# Designing a minibinder against a Sphingomonadales thioredoxin-like protein

The target was a thioredoxin-like fold domain-containing protein from a Sphingomonadales bacterium.

Target sequence: MPIESPKQKLYIELITGSSCPACVTIKERLKTIIDELNPEQINFQEIDVLEEIDYAVELGVINTPAIVLNGKLAFSAVPSLKKLRNTLQDYLK

Starting binder sequence: QEEFERFRSYREFLRYYWRRNRRKRRKLRRAFKRIFESPDEEAIREARELRQEFKAEPGEVPEELIELAEKLYRLVARKISRLSQ

In silico complex, binder last:
Amino acid sequence: MPIESPKQKLYIELITGSSCPACVTIKERLKTIIDELNPEQINFQEIDVLEEIDYAVELGVINTPAIVLNGKLAFSAVPSLKKLRNTLQDYLK
Amino acid sequence: QEEFERFRSYREFLRYYWRRNRRKRRKLRRAFKRIFESPDEEAIREARELRQEFKAEPGEVPEELIELAEKLYRLVARKISRLSQ
């Protein structure tokens, strides 16, 4: 039985650290926005910056939390809710 | 998507290398951690020393990891430059 693997349009990676108080809040905000937009087309993963050092260095991550969209660093500081929502919507159009 | 798959392959390589080189892994992780916890002149010095250590080990450190140490040093410098603005 073949299982269709629907291609997701947006891959969100939240880069977190061991000392990242804002990470809990931004994670919950991302989950809420994902549910508002289109959870079937969005893949969300949390990545510990210290476990993925090679990836973080290649992306140029120097702050946590950082938000990576489709493999590219999109926010290196916590964005406003409006900016976050609008950016994610643009990736889904 | 191409970058996503290349990253997973590179991550597997790094896991293999780091299992055999725990001391180097600790040093790299500590130097990188300084970017987020204590980005000061000591962090630059530590990153510079790590870069020198990786370059000085003939045949022991893969070129990709020497490049990683160089990029890490540049990230530390960039972080400190931004904080001084």
């Amino acid at each position: 039985m073949p299982i269709e693997s629907p291609k997701q349009k947006l891959y969100i990676e939240l880069i977190t650290g061991s000392s990242c108080p804002a990470c809990v809040t931004i994670k919950e905000r991302l989950k809420t926005i994902i549910d508002e937009l289109n959870p079937e087309q969005i893949n969300f993963q949390e990545i510990d910056v210290l476990e993925e050092i090679d990836y973080a260095v290649e992306l140029g991550v120097i702050n946590t939390p950082a938000i990576v969209l489709n493999g590219k660093l999109a926010f290196s500081a916590v964005p406003s809710l409006k900016k976050l929502r609008n950016t994610l919507q643009d990736y889904l159009k | 998507q191409e970058e996503f798959e290349r990253f997973r392959s590179y991550r597997e390589f790094l896991r293999y290398y780091w299992r055999r080189n725990r001391r180097k892994r600790r040093k790299l992780r500590r130097a990188f951690k300084r970017i987020f916890e204590s980005p000061d002149e000591e962090a630059i010095r530590e990153a510079r020393e790590l870069r020198q250590e990786f370059k000085a080990e003939p045949g022991e450190v893969p070129e990709e990891l020497i490049e990683l140490a160089e990029k890490l040093y540049r990230l530390v410098a960039r972080k400190i430059s931004r904080l001084s603005q």

All structures and binding effects described here were predicted by computation, and none was measured.

## Around target S18, L50 and V57

The first variant, E37->M, ranked far worse than the starting design. In the binder's helix 1, E37 had formed a hydrogen bond with target S18. Methionine is a poor partner for a serine hydroxyl, which may explain the result, but the variant could not be placed reliably on the target.

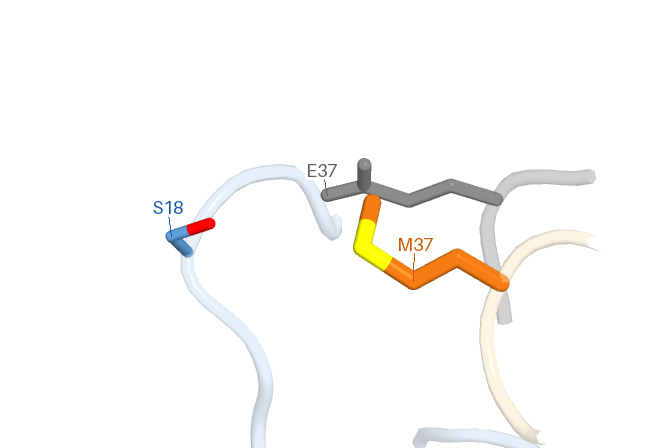
E37->M beside target S18, with the old side chain in gray, the new one in orange and target residues in blue. Only one of the repeated predictions is pictured each time, with dashes for its possible hydrogen bonds; the discussion ignores those that don't recur across predictions.

L68->T was strongly disfavored by the calculation. L68, in helix 3, had rested against target D54 and V57, and with threonine no dependable binding mode emerged. The shorter, more polar side chain probably covered the valine poorly.

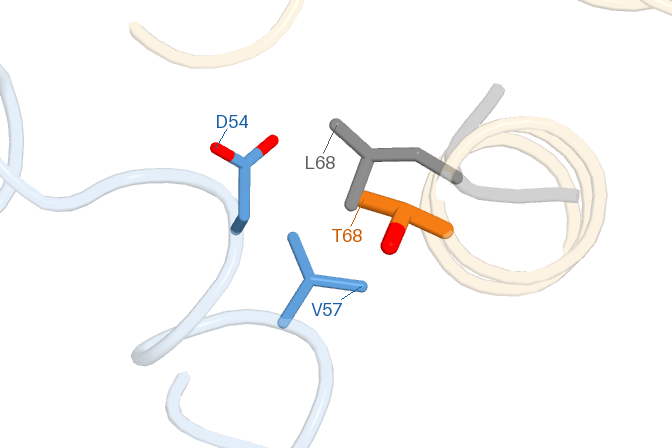
L68->T with target D54 and V57.

At the same position, L68->Y was also far inferior to the start by the score, and its placement was again uncertain. Tyrosine may have been too bulky for the space beside target D54 and V57. Together, the two variants suggested a need for a medium-sized, nonpolar side chain.

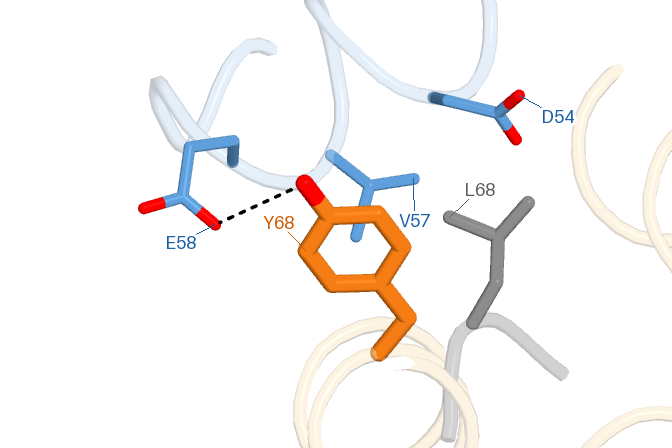
L68->Y with target D54, V57 and E58.

The calculation heavily disfavored K33->Y. K33, in helix 1, had packed against target L50, as lysine can through its flexible carbon chain. A rigid ring may have fitted less well, though no trustworthy complex was available to show this.

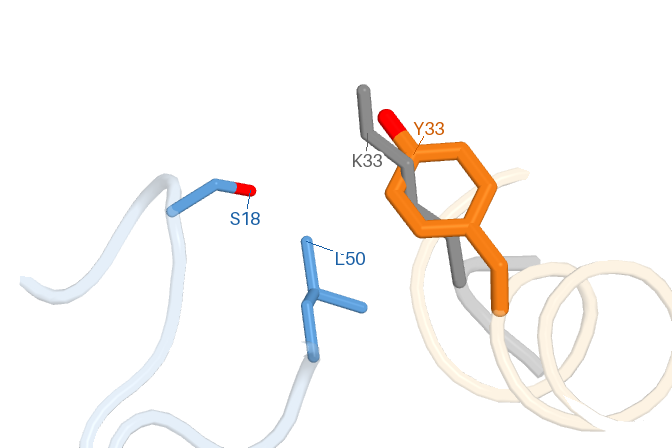
K33->Y with target S18 and L50.

## Along the target helix from I53 to E58

L14->M ranked better than the start and became the best design so far. Both side chains lay against target D54, so the contact at this helix 1 position was preserved. Elsewhere, binder Y10 gained packing and a hydrogen bond with target E58, and binder R11 gained a salt bridge with target E13, while binder F32 lost touch with target L50. The more flexible methionine may have let the helix settle differently.

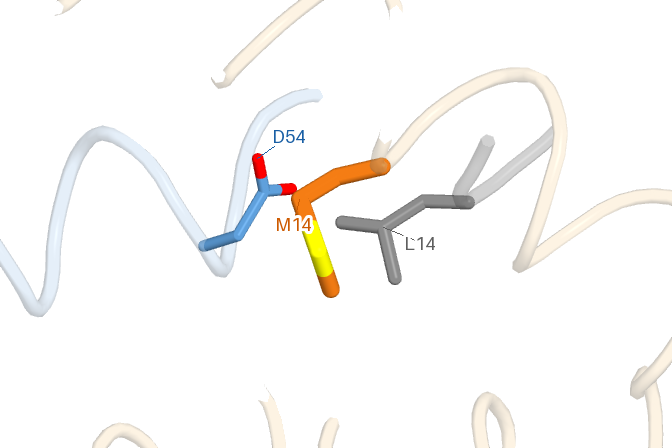
L14->M with target D54.

With M14 carried forward, K71->L was far inferior by the score. K71, in helix 3, had packed against target E58 and formed a salt bridge with it. The variant had no convincing docked arrangement, plausibly because leucine offered the glutamate no opposite charge.

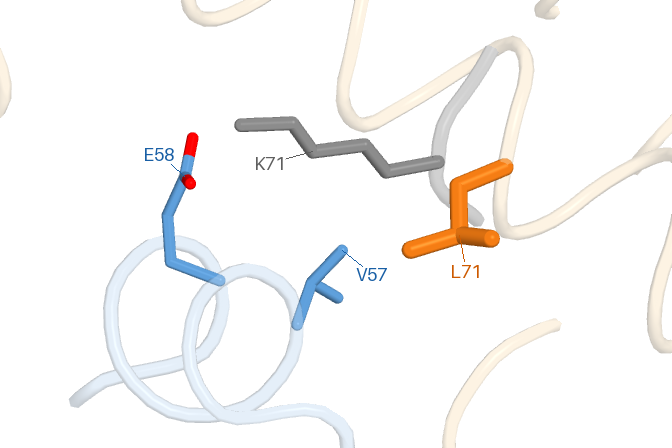
K71->L with target V57 and E58, the variant overlaid on the earlier design's pose.

L72->F ranked much worse than the best design so far. Like the leucine, the new ring packed against target V57. Binder R29 gained contact with target L50, but binder I35 lost its contact with target I62. The larger side chain may have shifted the helices, although these modest changes did not clearly account for so large a drop.

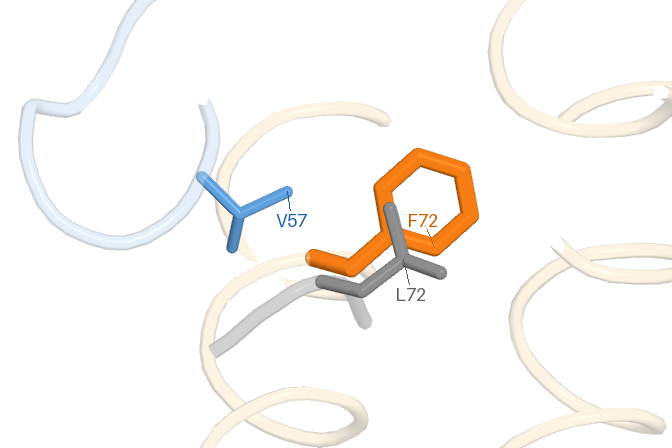
L72->F with target V57.

F32->Y was favored by the calculation and joined M14 in the best design so far. The ring, in helix 1, kept its hydrophobic contacts with target V49, I53, A56 and V57, and the tyrosine added a hydrogen bond to the backbone of target V61. Binder F7 lost contact with target Y55. The likely benefit was that the new hydroxyl found a polar partner at the edge of a nonpolar patch without disturbing the ring's packing.

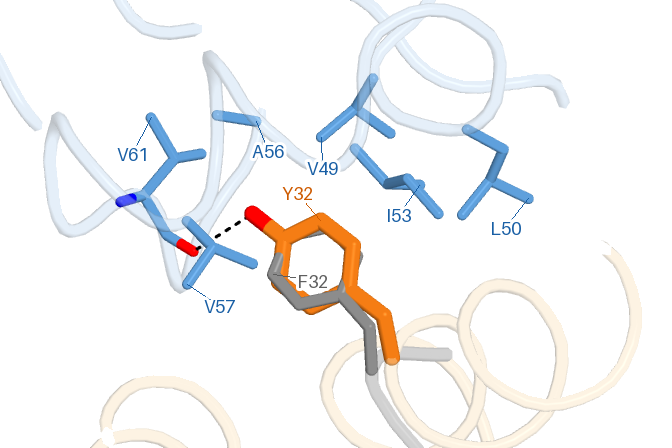
F32->Y with target V49, L50, I53, A56, V57 and V61.

## The start of helix 1 and the target loop at V61 to T64

E3->W ranked about level with the best design so far and was not kept. Neither glutamate nor tryptophan made a lasting contact with the target, so the large ring apparently had nothing to bury itself against. Binder L28 lost contact with target I53, at no evident cost.

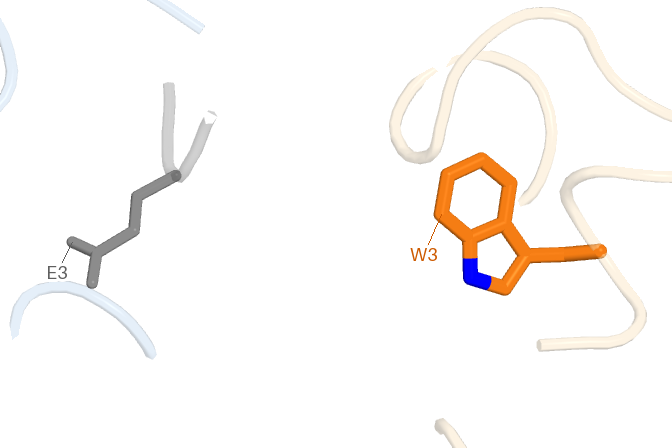
E3->W, with the old binder overlaid on the new pose and no target residue near enough to draw.

By the score, F36->S was greatly inferior. F36, in helix 1, had spanned target V49 and the loop residues V61, I62, N63 and T64. Serine could cover little of that surface, which probably explains why the complex could no longer be modelled with confidence.

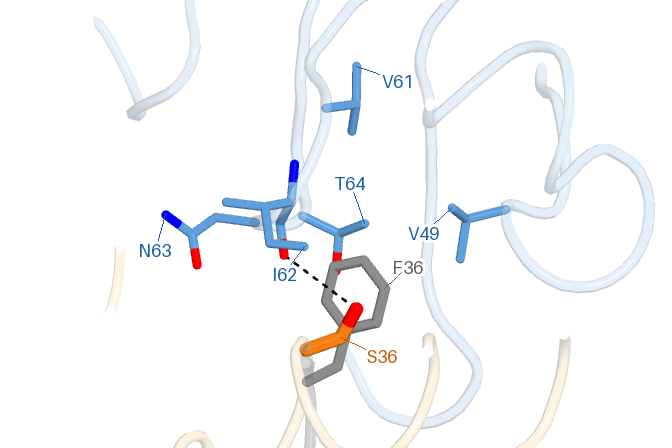
F36->S with target V49, V61, I62, N63 and T64.

The calculation was essentially indifferent to Y10->F, and the tyrosine stayed. By this stage Y10 only grazed target D54 and E58, and phenylalanine did the same. The hydroxyl therefore seemed dispensable here, despite its earlier hydrogen bond.

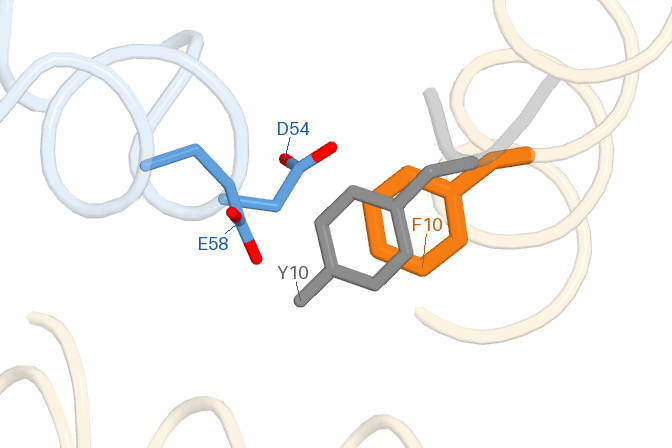
Y10->F with target D54 and E58.

F36->H ranked far worse, and it too gave no reliable complex. Histidine retained a ring, but a smaller and more polar one than phenylalanine's. Taken with the serine variant, this suggested that target V49 and the neighboring loop needed a broad hydrophobic surface.

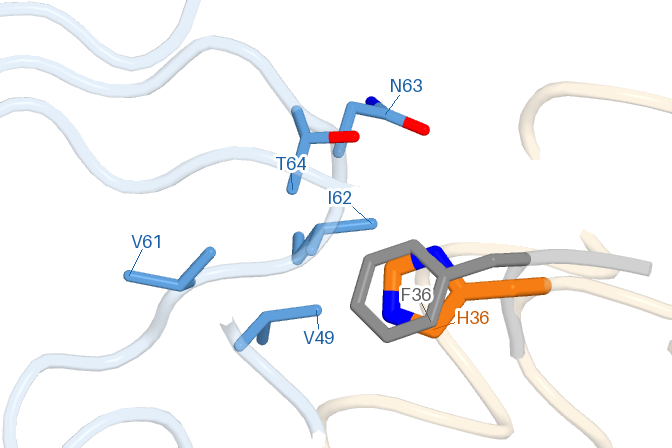
F36->H with target V49, V61, I62, N63 and T64.

## The target's acidic residues and G60

R11->Y was disfavored by the calculation. In helix 1, R11 had formed a salt bridge with target E52 and packed against target Y55, and tyrosine kept only the packing. The bridge between binder R29 and target E51 also disappeared. Losing two charge pairs on this acidic surface was a plausible cause.

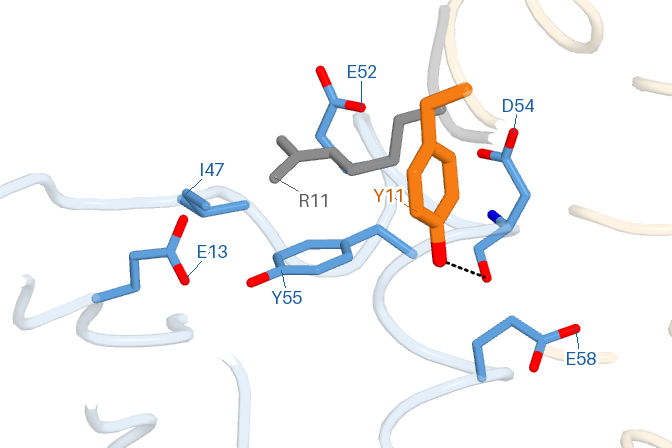
R11->Y with target E13, I47, E52, D54, Y55 and E58.

E3->Y left the ranking about where it was and was not adopted. The glutamate had no stable partner, and tyrosine merely brushed target G71. As with tryptophan, the position seemed too peripheral for an aromatic ring to help.

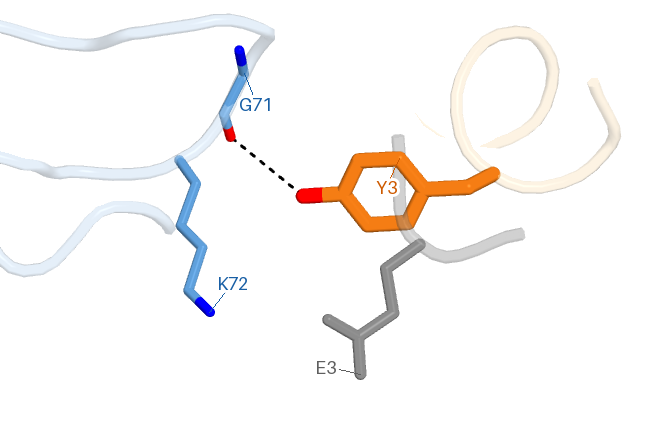
E3->Y with target G71 and K72.

L75->M was far inferior to the best design so far by the score. In helix 3, methionine touched the same target residues as leucine: V57, G60 and I62. However, binder F36 lost contact with target V61. Binder K71 also gave up its salt bridge with target E58, instead packing on V57 and hydrogen bonding to the E58 backbone. Leucine's branched shape may have held these neighbors in place better than an unbranched chain could.

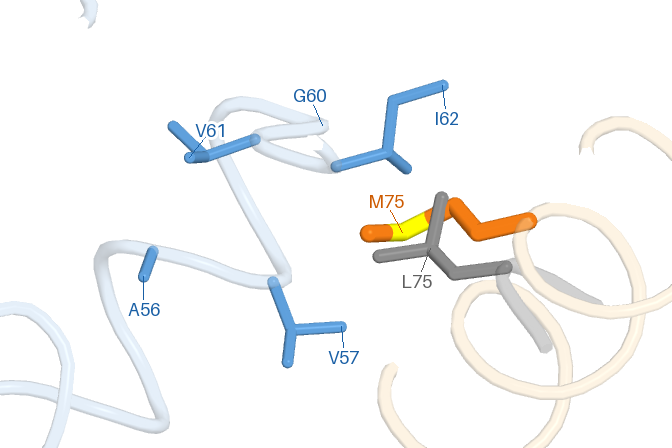
L75->M with target A56, V57, G60, V61 and I62.

W18->A ranked better and was kept. The tryptophan, in helix 1, had only skimmed target D54, and alanine made no persistent target contact. Binder R25 now formed a salt bridge with D54, while binder L28 lost contact with target I53. Removing the bulky ring may have given the arginine access to the aspartate.

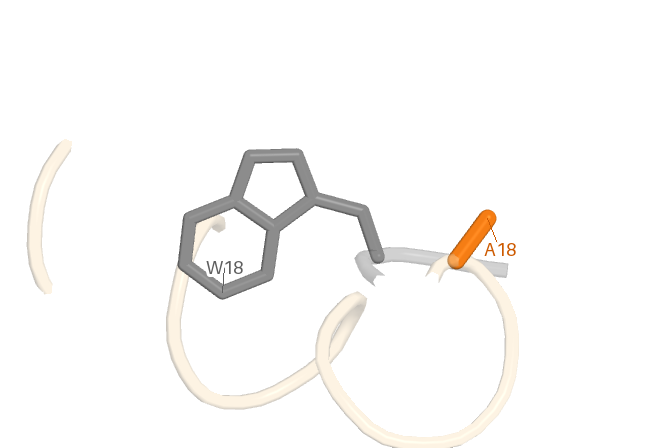
W18->A, with the old binder overlaid on the new pose and no target residue close enough to show.

## The interface as a whole

The best design overall carried L14->M/W18->A/F32->Y. It ranked far better than the start, and its interface was predicted with confidence.

Final binder sequence: QEEFERFRSYREFMRYYARRNRRKRRKLRRAYKRIFESPDEEAIREARELRQEFKAEPGEVPEELIELAEKLYRLVARKISRLSQ

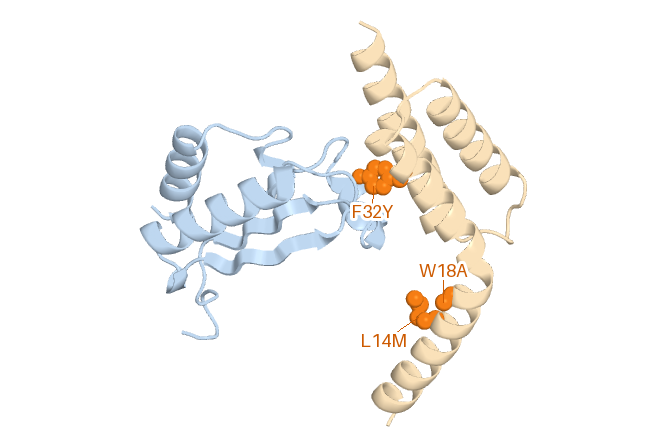
The final complex, with the target in pale blue, the binder in pale orange and the side chains that differ from the start as orange spheres.

The predictions favored a hydrophobic center covering target V49, I53, A56, V57 and the loop from G60 to T64. In the binder, this meant phenylalanine at 36, leucines at 68, 72 and 75, and tyrosine at 32, whose hydroxyl reached the target V61 backbone. Binder I35 and K79 also contacted target I62, and K79 hydrogen bonded to its backbone and to target N63, although neither position was varied.

Around that center, the predictions favored positive side chains facing the target's acidic residues: R25 opposite D54 and K71 opposite E58. Binder R29 and K33 covered target L50. Methionine was preferred to leucine at 14, and alanine to tryptophan at 18, perhaps through indirect effects. R11 and E37 were each preferred to the one replacement tried, though neither was among the final design's main contacts.

Aromatic rings at binder position 3 brought no predicted gain. The changes to avoid, by these predictions, were smaller polar residues at 36 or 68, larger rings at 33, 68 or 72, methionine in place of L75, and loss of the charge at 71.